# Designing a nanobody against SdpR

The bacterial transcriptional repressor SdpR poses a problem of mixed chemistry. At the site considered here, helices, strands and loops bring leucines and a tyrosine together with glutamines, acids and lysines. A binder has to cover nonpolar surface without stranding the polar groups beside it.

Target sequence: MSYLTEFFKIVSDETRLRIVILLAQGDLYVCQISGILNLSQPKVSKHLSKLRDLNYVVDERKEKYILYSLNLKDDVIKKLVQNIAENIEHYPVLSEDRKHLADKQIHLSQCKTKLPG

Starting nanobody: QVQLVESGGGLVQPGGSLRLSCAASGSISSNRIMGWYRQAPGKQRELVAHIFRLGGTNYADSVKGRFTISRDNAKNTVYLQMNSLKPEDTAVYYCNEGRQSIVDVLAGIVDEDASWGQGTQVTVSS

Backbone model:
């Protein structure tokens, strides 16, 4: 089974595609991803776990939070993800997710009292 | 542990260009971001640009379209190409390396655990 087929299968899920495209723009805490996607932290963590099991993301504890970073090793996959992120205006759901990166109210309400993911 | 050395500053006329370099001597974690900040006399240090490991970039509004951040991973070096320079770009430019979410970067939160360089002076005057 090729790495391309495996990648396409995992990102065929809308939530996982949104997570991958967000992380292509920069690192994020679980609580921030949860706030942007408007999904519970357990649901977001489940999707992140699937991506982590395939080594598409890595995580790091910083203080009481877990910081996630994209970890794509295949050059073709990296270019594909970067191309989507560079053309995000054509995809309303992804564009809205990007706008929420700067929405302080979402992140303060989601992250201020949450336990690490 | 990481030492950062900025270079490429100098005196330039308005409308001119400069290319800043930030060389890292030591191990850089693959999860760390690299960024440029600047500080003019009597002002607070402000964000100029960030670049993440996979090449995601973010710019301050005041420099968008004029400045470009880039990275050469083989050389452990981050660049800031500064075009169409204005007198208000006059400042000491610092690079840093840290661990921070893009949400925190966009909110203007400085990573207190970041490594900082010594700075390079950029002066834009006629």
């Amino acid at each position: 089974m090729s790495y391309l087929t495996e990648f396409f299968k995992i990102v065929s899920d809308e939530t996982r595609l949104r997570i991958v495209i967000l992380l292509a723009q920069g690192d994020l805490y679980v609580c921030q991803i949860s706030g942007i996607l408007n999904l519970s932290q357990p649901k977001v963590s489940k999707h992140l776990s699937k991506l982590r099991d395939l080594n598409y993301v890595v995580d790091e504890r910083k203080e009481k939070y877990i910081l996630y970073s994209l970890n794509l090793k295949d050059d073709v996959i990296k270019k594909l993800v970067q191309n989507i992120a560079e053309n995000i205006e054509h995809y309303p759901v992804l564009s809205e997710d990007r706008k929420h990166l700067a929405d302080k109210q979402i992140h303060l309400s989601q992250c201020k009292t949450k336990l690490p993911g | 542990q990481v030492q950062l050395v900025e270079s490429g500053g100098g005196l330039v006329q308005p409308g001119g260009s400069l290319r800043l370099s930030c060389a890292a001597s030591g191990s850089i974690s693959s999860n760390r971001i690299m960024g440029w900040y600047r500080q003019a006399p009597g002002k607070q240090r402000e964000l100029v640009a960030h670049i993440f490991r996979l090449g995601g970039t973010n710019y301050a509004d005041s420099v968008k379209g004029r400045f470009t951040i880039s990275r050469d991973n083989a050389k452990n070096t981050v660049y800031l190409q500064m075009n169409s320079l204005k007198p208000e770009d006059t400042a000491v430019y610092y690079c840093n390396e840290g661990r921070q979410s893009i949400v925190d970067v966009l909110a203007g939160i400085v990573d207190e655990d970041a490594s900082w360089g010594q700075g390079t002076q950029v002066t834009v005057s006629s």

Numbering runs sequentially along each chain and follows no antibody scheme. All structures and outcomes here are computed, so they are plausible but untested. Each variant is built on the best design so far, called the template, and compared with it. Substitutions always refer to the nanobody.

## CDR2 and the middle of CDR3

What follows from Leu54→Lys and Leu106→Lys, when Leu54 in CDR2 hydrogen-bonds through its backbone to the target's Gln82 and Leu106 in CDR3 rests on the target's Leu101?

The variant ranks far lower. No reliable binding pose emerges, so new contacts cannot be assigned. Both lysines probably bring charge near target leucines, where shedding water would be costly.

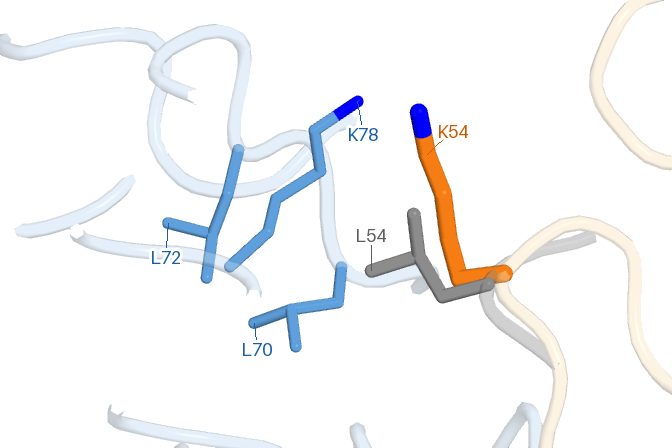
Leu54→Lys near target Leu70, Leu72 and Lys78, with the variant laid onto the earlier design's pose; in close-ups the old side chain is gray, the new one orange and the target's residues blue. Throughout, dashed lines are the polar contacts of just the one model drawn; some don't hold up in repeat predictions, and the text doesn't count them.

How does the design respond to Ile102→Ala and Val103→Asn? Ile102 packs against the target's Gln25, Gly26, Leu28 and Leu101 and shares a backbone hydrogen bond with its Asp27. Val103 lies against target Gln32, Leu101 and His107.

Predicted affinity falls sharply, and the complex becomes uncertain. Shrinking one side chain and making its neighbor polar likely strips away nonpolar packing, though their effects cannot be separated.

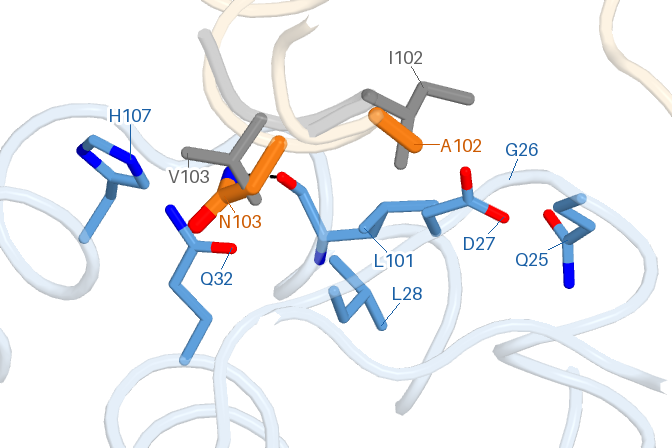
Ile102→Ala and Val103→Asn among target Gly26, Asp27, Leu28, Gln32, Leu101 and His107.

What about Leu54→Ile, Ser101→Asp and Val103→Lys? Besides the Leu54 and Val103 positions just described, this alters a serine that sits against the target's Tyr29 and hydrogen-bonds to its Gln32.

The result is a large predicted loss, without a dependable pose. Isoleucine is a mild change, so suspicion falls on the new charges: an aspartate near the target's Asp27 and a lysine facing its Leu101.

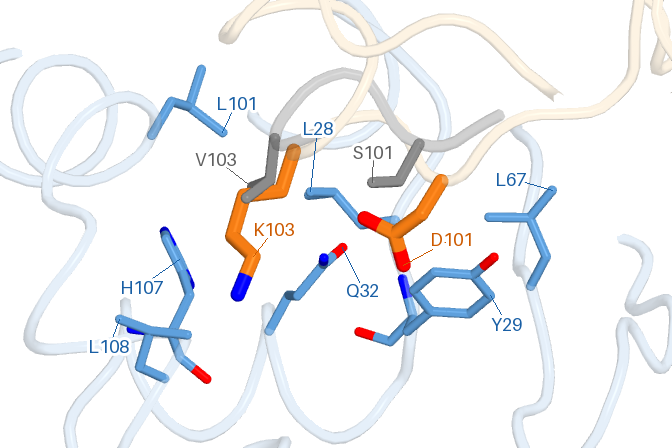
Ser101→Asp and Val103→Lys near target Tyr29, Gln32, Leu101 and His107, with the variant laid onto the earlier design's pose.

Where do Arg53→Ser, Gly56→Asn and Val103→Leu lead? Arg53 only grazes the target's Leu70, Gly56 has no lasting contact, and Val103 sits by target Gln32, Leu101 and His107.

This variant ranks lower. Ser53 makes no steady contact, while Asn56 hydrogen-bonds to the backbone of target Ala24 and Gln25. Leu103 gains the target's Leu28 but loses its His107. The longer side chain may fit less well, and the added hydrogen bonds evidently do not rescue the combination.

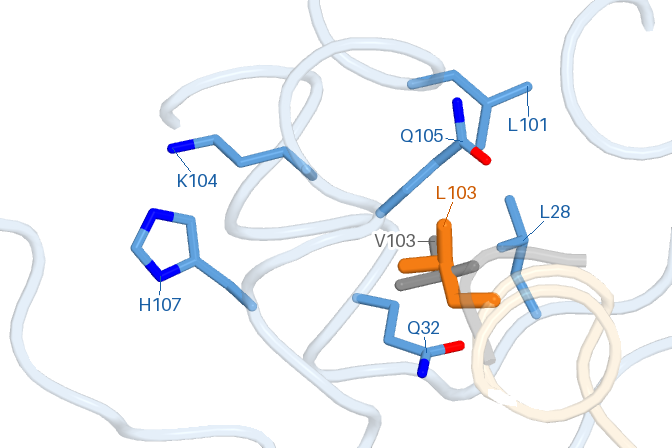
Val103→Leu beside target Leu28, Gln32, Leu101 and His107.

## CDR2 and the approach to the CDR3 tip

What happens when Leu54→Lys accompanies Gln100→Leu? Leu54 has its backbone bond to target Gln82, and Gln100 just brushes target Asp27 and Leu67.

Predicted affinity drops steeply, and no pose can be trusted. Lysine at 54 now features in two large losses. It may be poorly suited to a spot near the target's Leu70 and Lys78, although it has not been tried alone.

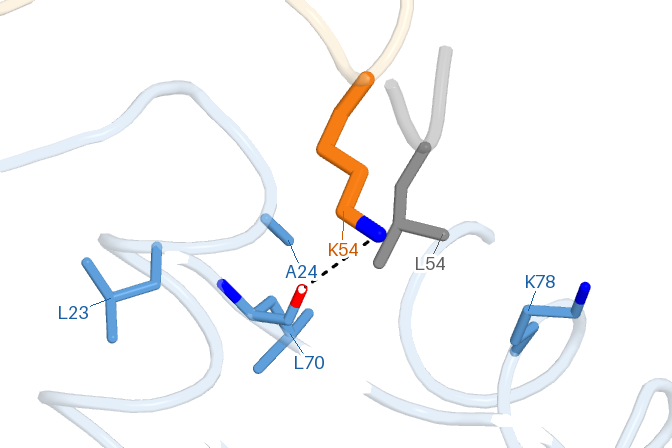
Leu54→Lys near target Leu23, Ala24, Leu70 and Lys78.

How do Phe52→Ala, Leu54→Arg and Asp104→Val fare? Leu54 bonds to target Gln82, Phe52 lightly touches target Gln25 and Gly26, and Asp104 skims target Tyr29 and Gln32.

They rank far below the template, with the binding arrangement unresolved. Another positive charge at 54 fits the earlier pattern, but removing the ring at 52 or the acid at 104 could also disturb the loops.

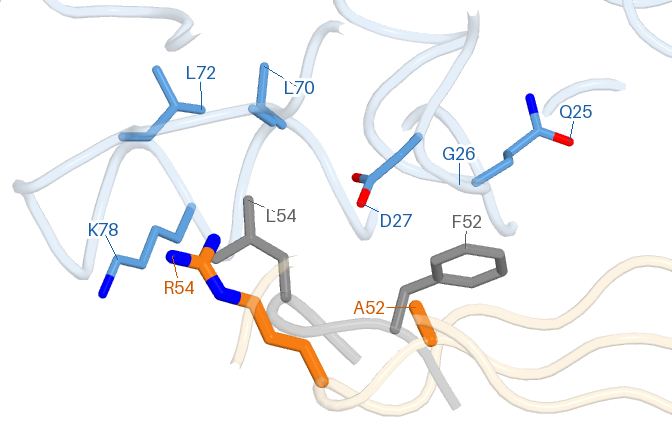
Phe52→Ala and Leu54→Arg near target Gln25, Gly26, Leu70 and Lys78.

What is the effect of Arg53→Ser, Leu54→Ile and Arg99→Ser? Arg53 and Leu54 lie by target Leu70 and Gln82, respectively. Arg99 packs and forms a salt bridge with target Glu60, and its backbone hydrogen-bonds to target Lys62.

The ranking is essentially unchanged, so the template stays. Ser53 loses touch, but Ile54 keeps the backbone bond and packs against target Ala24, Leu70 and Gln82. Ser99 also keeps its backbone bond and adds hydrogen bonds to target Glu60 and Lys62. These contacts may compensate for the missing salt bridge.

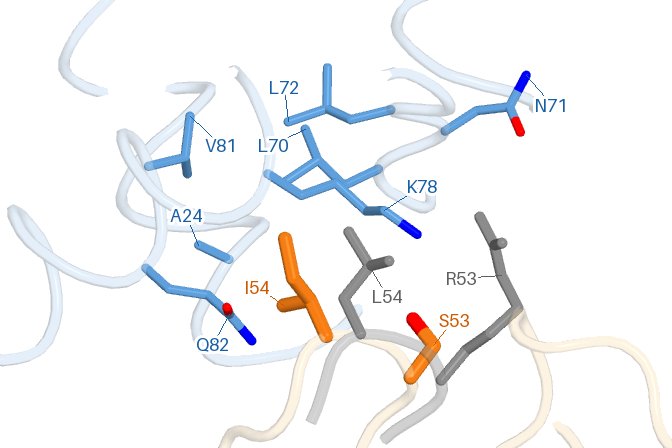
Arg53→Ser and Leu54→Ile near target Ala24, Leu70 and Gln82.

What comes of Phe52→Val, Arg99→His and Ser101→Leu? The original residues respectively skim target Gln25 and Gly26, pair with target Glu60, and hydrogen-bond to target Gln32.

A large predicted loss follows, and the model settles on no convincing pose. Leucine cannot make serine's side-chain hydrogen bond and may crowd the target's Tyr29, but the other substitutions could contribute.

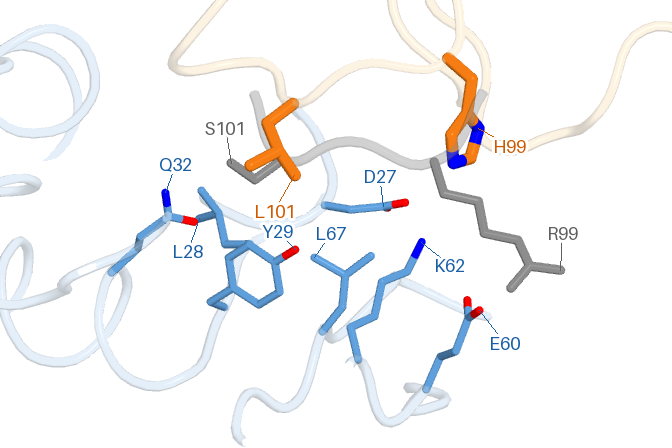
Arg99→His and Ser101→Leu near target Tyr29, Gln32, Glu60 and Lys62.

## CDR3 around the target's Leu28 and Leu101

Ile102 spans the target's Gln25–Leu28 stretch and Leu101, which binder Leu106 also touches. What do Ile102→Thr and Leu106→Tyr do?

Predicted affinity falls a long way. Thr102 retains only the contact with target Leu101, losing the remaining packing and the backbone bond to target Asp27. Tyr106 shifts onto target Ala102. A smaller, more polar residue at 102 and a bulky ring at 106 may together unseat the loop.

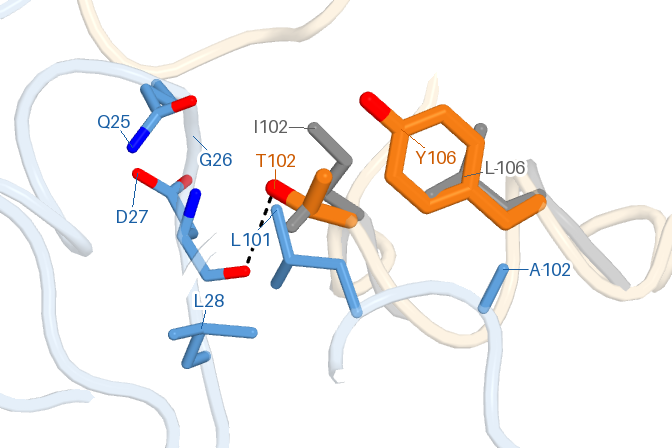
Ile102→Thr and Leu106→Tyr near target Gly26, Asp27, Leu28, Leu101 and Ala102.

How do Arg53→Ser and Val103→Leu perform with Gly56 left alone? Again, arginine starts at the edge of target Leu70, and valine against target Gln32, Leu101 and His107.

The pair ranks lower. Ser53 grazes target Asp27 and Leu70, and Leu103 adds target Leu28 and Lys104 to valine's contacts. Binder Ser101 gains target Leu28 and binder Asp104 hydrogen-bonds to target Tyr29, but Leu106 leaves target Leu101. Since Ser53 also appeared in a neutral variant, leucine is the likelier cause, perhaps by shifting the loop. More contacts need not mean a better fit.

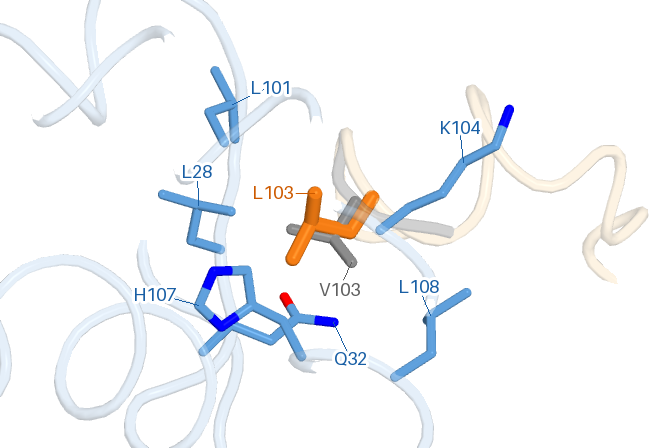
Val103→Leu near target Leu28, Gln32, Leu101, Lys104 and His107.

What changes with Arg53→Ala and Ser101→Thr, given arginine's faint contact with target Leu70 and serine's contacts with target Tyr29 and Gln32?

Predicted affinity holds about level, and the template is retained. Ala53 has no steady partner. Thr101 preserves the hydrogen bond to target Gln32 and packs along target Asp27, Leu28, Tyr29 and Gln32. Keeping a small side chain with a hydroxyl probably explains the tolerance.

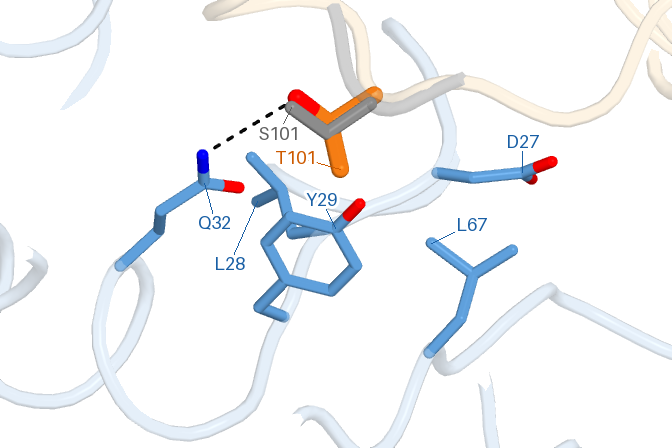
Ser101→Thr beside target Asp27, Leu28, Tyr29 and Gln32.

What results from Phe52→Tyr and Ile102→Pro? Both original residues meet target Gln25 and Gly26, Phe52 only lightly, and Ile102 also pairs its backbone with target Asp27.

The variant ranks much lower and has no well-defined pose. Proline lacks a backbone NH and restricts the loop, so it could break that pairing. A cost from tyrosine's hydroxyl cannot be excluded.

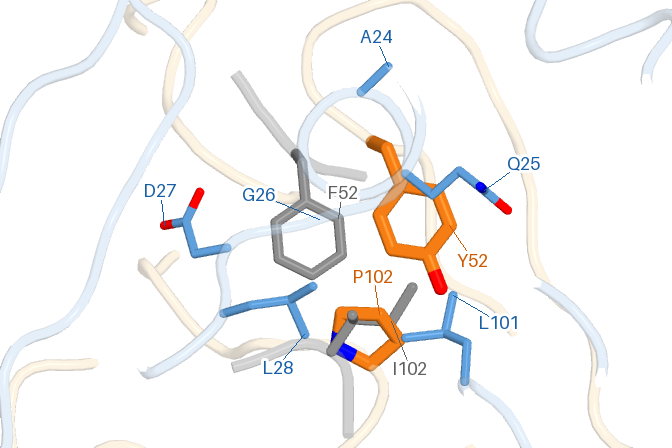
Phe52→Tyr and Ile102→Pro near target Gln25, Gly26, Asp27, Leu28 and Leu101.

## CDR1, CDR3 and the target's charged residues

Ile33 in CDR1 makes no stable target contact, and Gln100 brushes target Asp27 and Leu67. How do Ile33→Gln and Gln100→Glu compare?

They give a predicted gain, and this variant becomes the template. Gln33 hydrogen-bonds to target Asp27, Glu100 remains peripheral, and Leu54 loses its bond to target Gln82. An amide suits an aspartate better than isoleucine does, making it a plausible source of the gain, though neither substitution is tested alone.

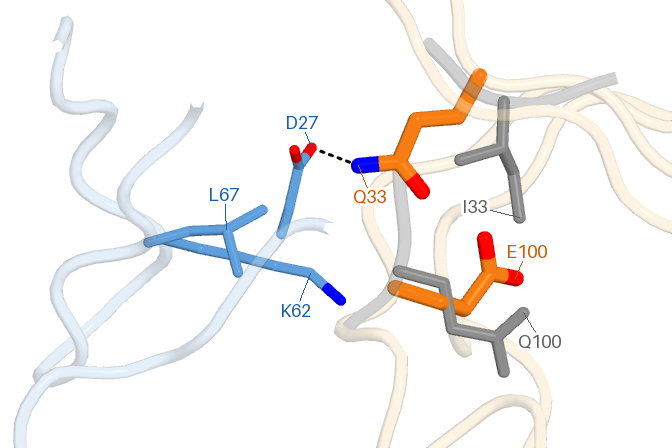
Ile33→Gln and Gln100→Glu near target Asp27, Lys62 and Leu67.

On this template, what do Ile102→Asn, Asp104→Ile and Asp111→Tyr bring? Ile102 packs against target Gly26, Leu28 and Leu101 and bonds to target Asp27. Asp104 skims target Tyr29 and Gln32, and Asp111 forms a salt bridge with target Lys62.

The predicted loss is large, and the pose uncertain. Asparagine is likely a poor match for the target's leucines, and tyrosine cannot supply the salt bridge.

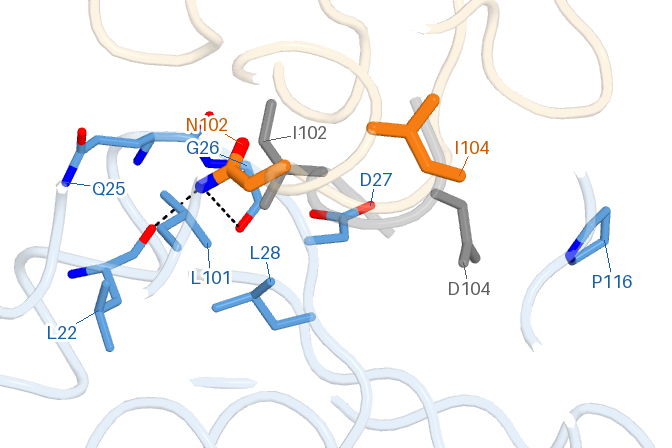
Ile102→Asn and Asp104→Ile, with target Gly26, Asp27, Leu28 and Leu101.

Arg99 pairs with the target's Glu60, and Asp111 with its Lys62. What happens with Arg99→Leu and Asp111→Arg?

Predicted affinity falls. Leu99 packs against target Glu60, Lys62 and Leu67, while Arg111 places a positive charge near that lysine, and binder Asp113 takes over the salt bridge. Because an earlier variant did without Arg99 at no clear cost, repulsion at 111 is the likelier problem.

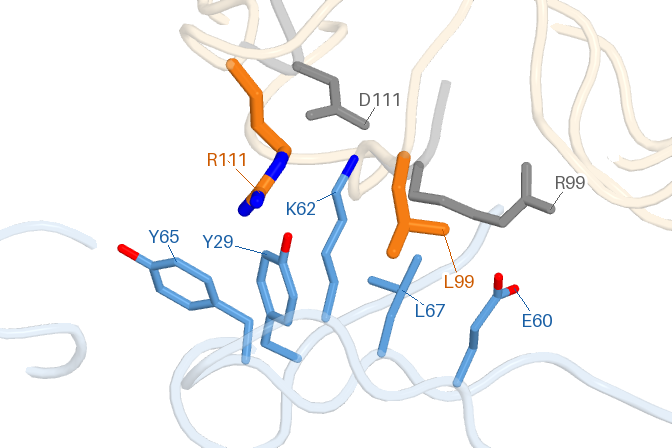
Arg99→Leu and Asp111→Arg near target Glu60, Lys62 and Leu67.

How do Arg32→Tyr, Arg53→Gly and Leu106→Ile turn out? Binder Arg32 has no regular target contact. In this template, Arg53 hydrogen-bonds to the backbone of target Leu70, and Leu106 rests on target Leu101 and Ala102.

The variant ranks higher and becomes the template. Neither Tyr32 nor Gly53 makes a steady contact, and Ile106 keeps leucine's partners. Elsewhere, Arg99 gains a salt bridge to target Asp27 and a hydrogen bond to target Ser69. The substitutions may let the loops settle differently, but their own contacts do not explain the gain.

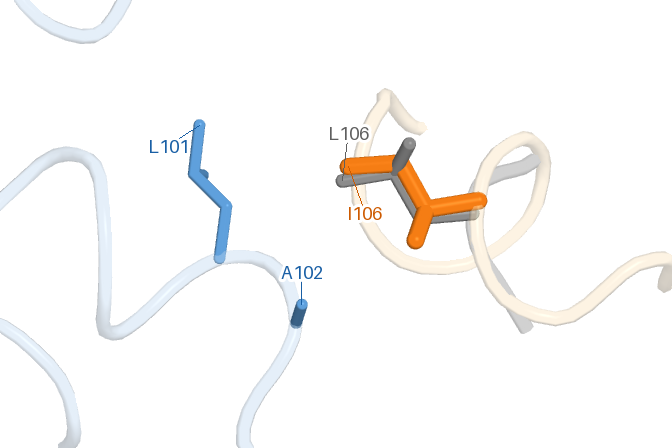
Leu106→Ile against target Leu101 and Ala102.

## What the SdpR site asks of a binder

The best design carries Arg32→Tyr, Ile33→Gln, Arg53→Gly, Gln100→Glu and Leu106→Ile. It ranks far above the starting nanobody, and its interface is predicted with confidence.

Final sequence: QVQLVESGGGLVQPGGSLRLSCAASGSISSNYQMGWYRQAPGKQRELVAHIFGLGGTNYADSVKGRFTISRDNAKNTVYLQMNSLKPEDTAVYYCNEGRESIVDVIAGIVDEDASWGQGTQVTVSS

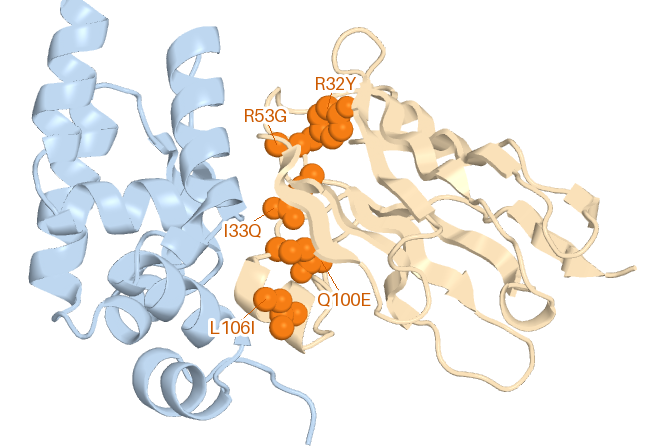
The whole final complex, with the target pale blue, the binder pale orange and side chains that differ from the start shown as orange spheres.

The predictions favor an aliphatic CDR3 cluster around the target's Leu101: isoleucine at 102, with its backbone paired to target Asp27, valine at 103, and isoleucine or leucine at 106. In CDR2, they favor keeping Phe52 by target Gly26 and a leucine or isoleucine at 54 by target Leu70. Position 53 appears not to need a long side chain.

Around this packing, they favor matched polar groups: glutamine at 33 for target Asp27, serine or threonine at 101 for target Gln32, and aspartate at 111 for target Lys62. Arg99 reaches both target Asp27 and Glu60, though serine is tolerated there in one combination.

The changes to avoid, all inferred from combined substitutions, are positive charge at 54 or 111, smaller or polar residues or proline at 102, larger or polar residues at 103, aspartate or leucine at 101, and lysine or tyrosine at 106.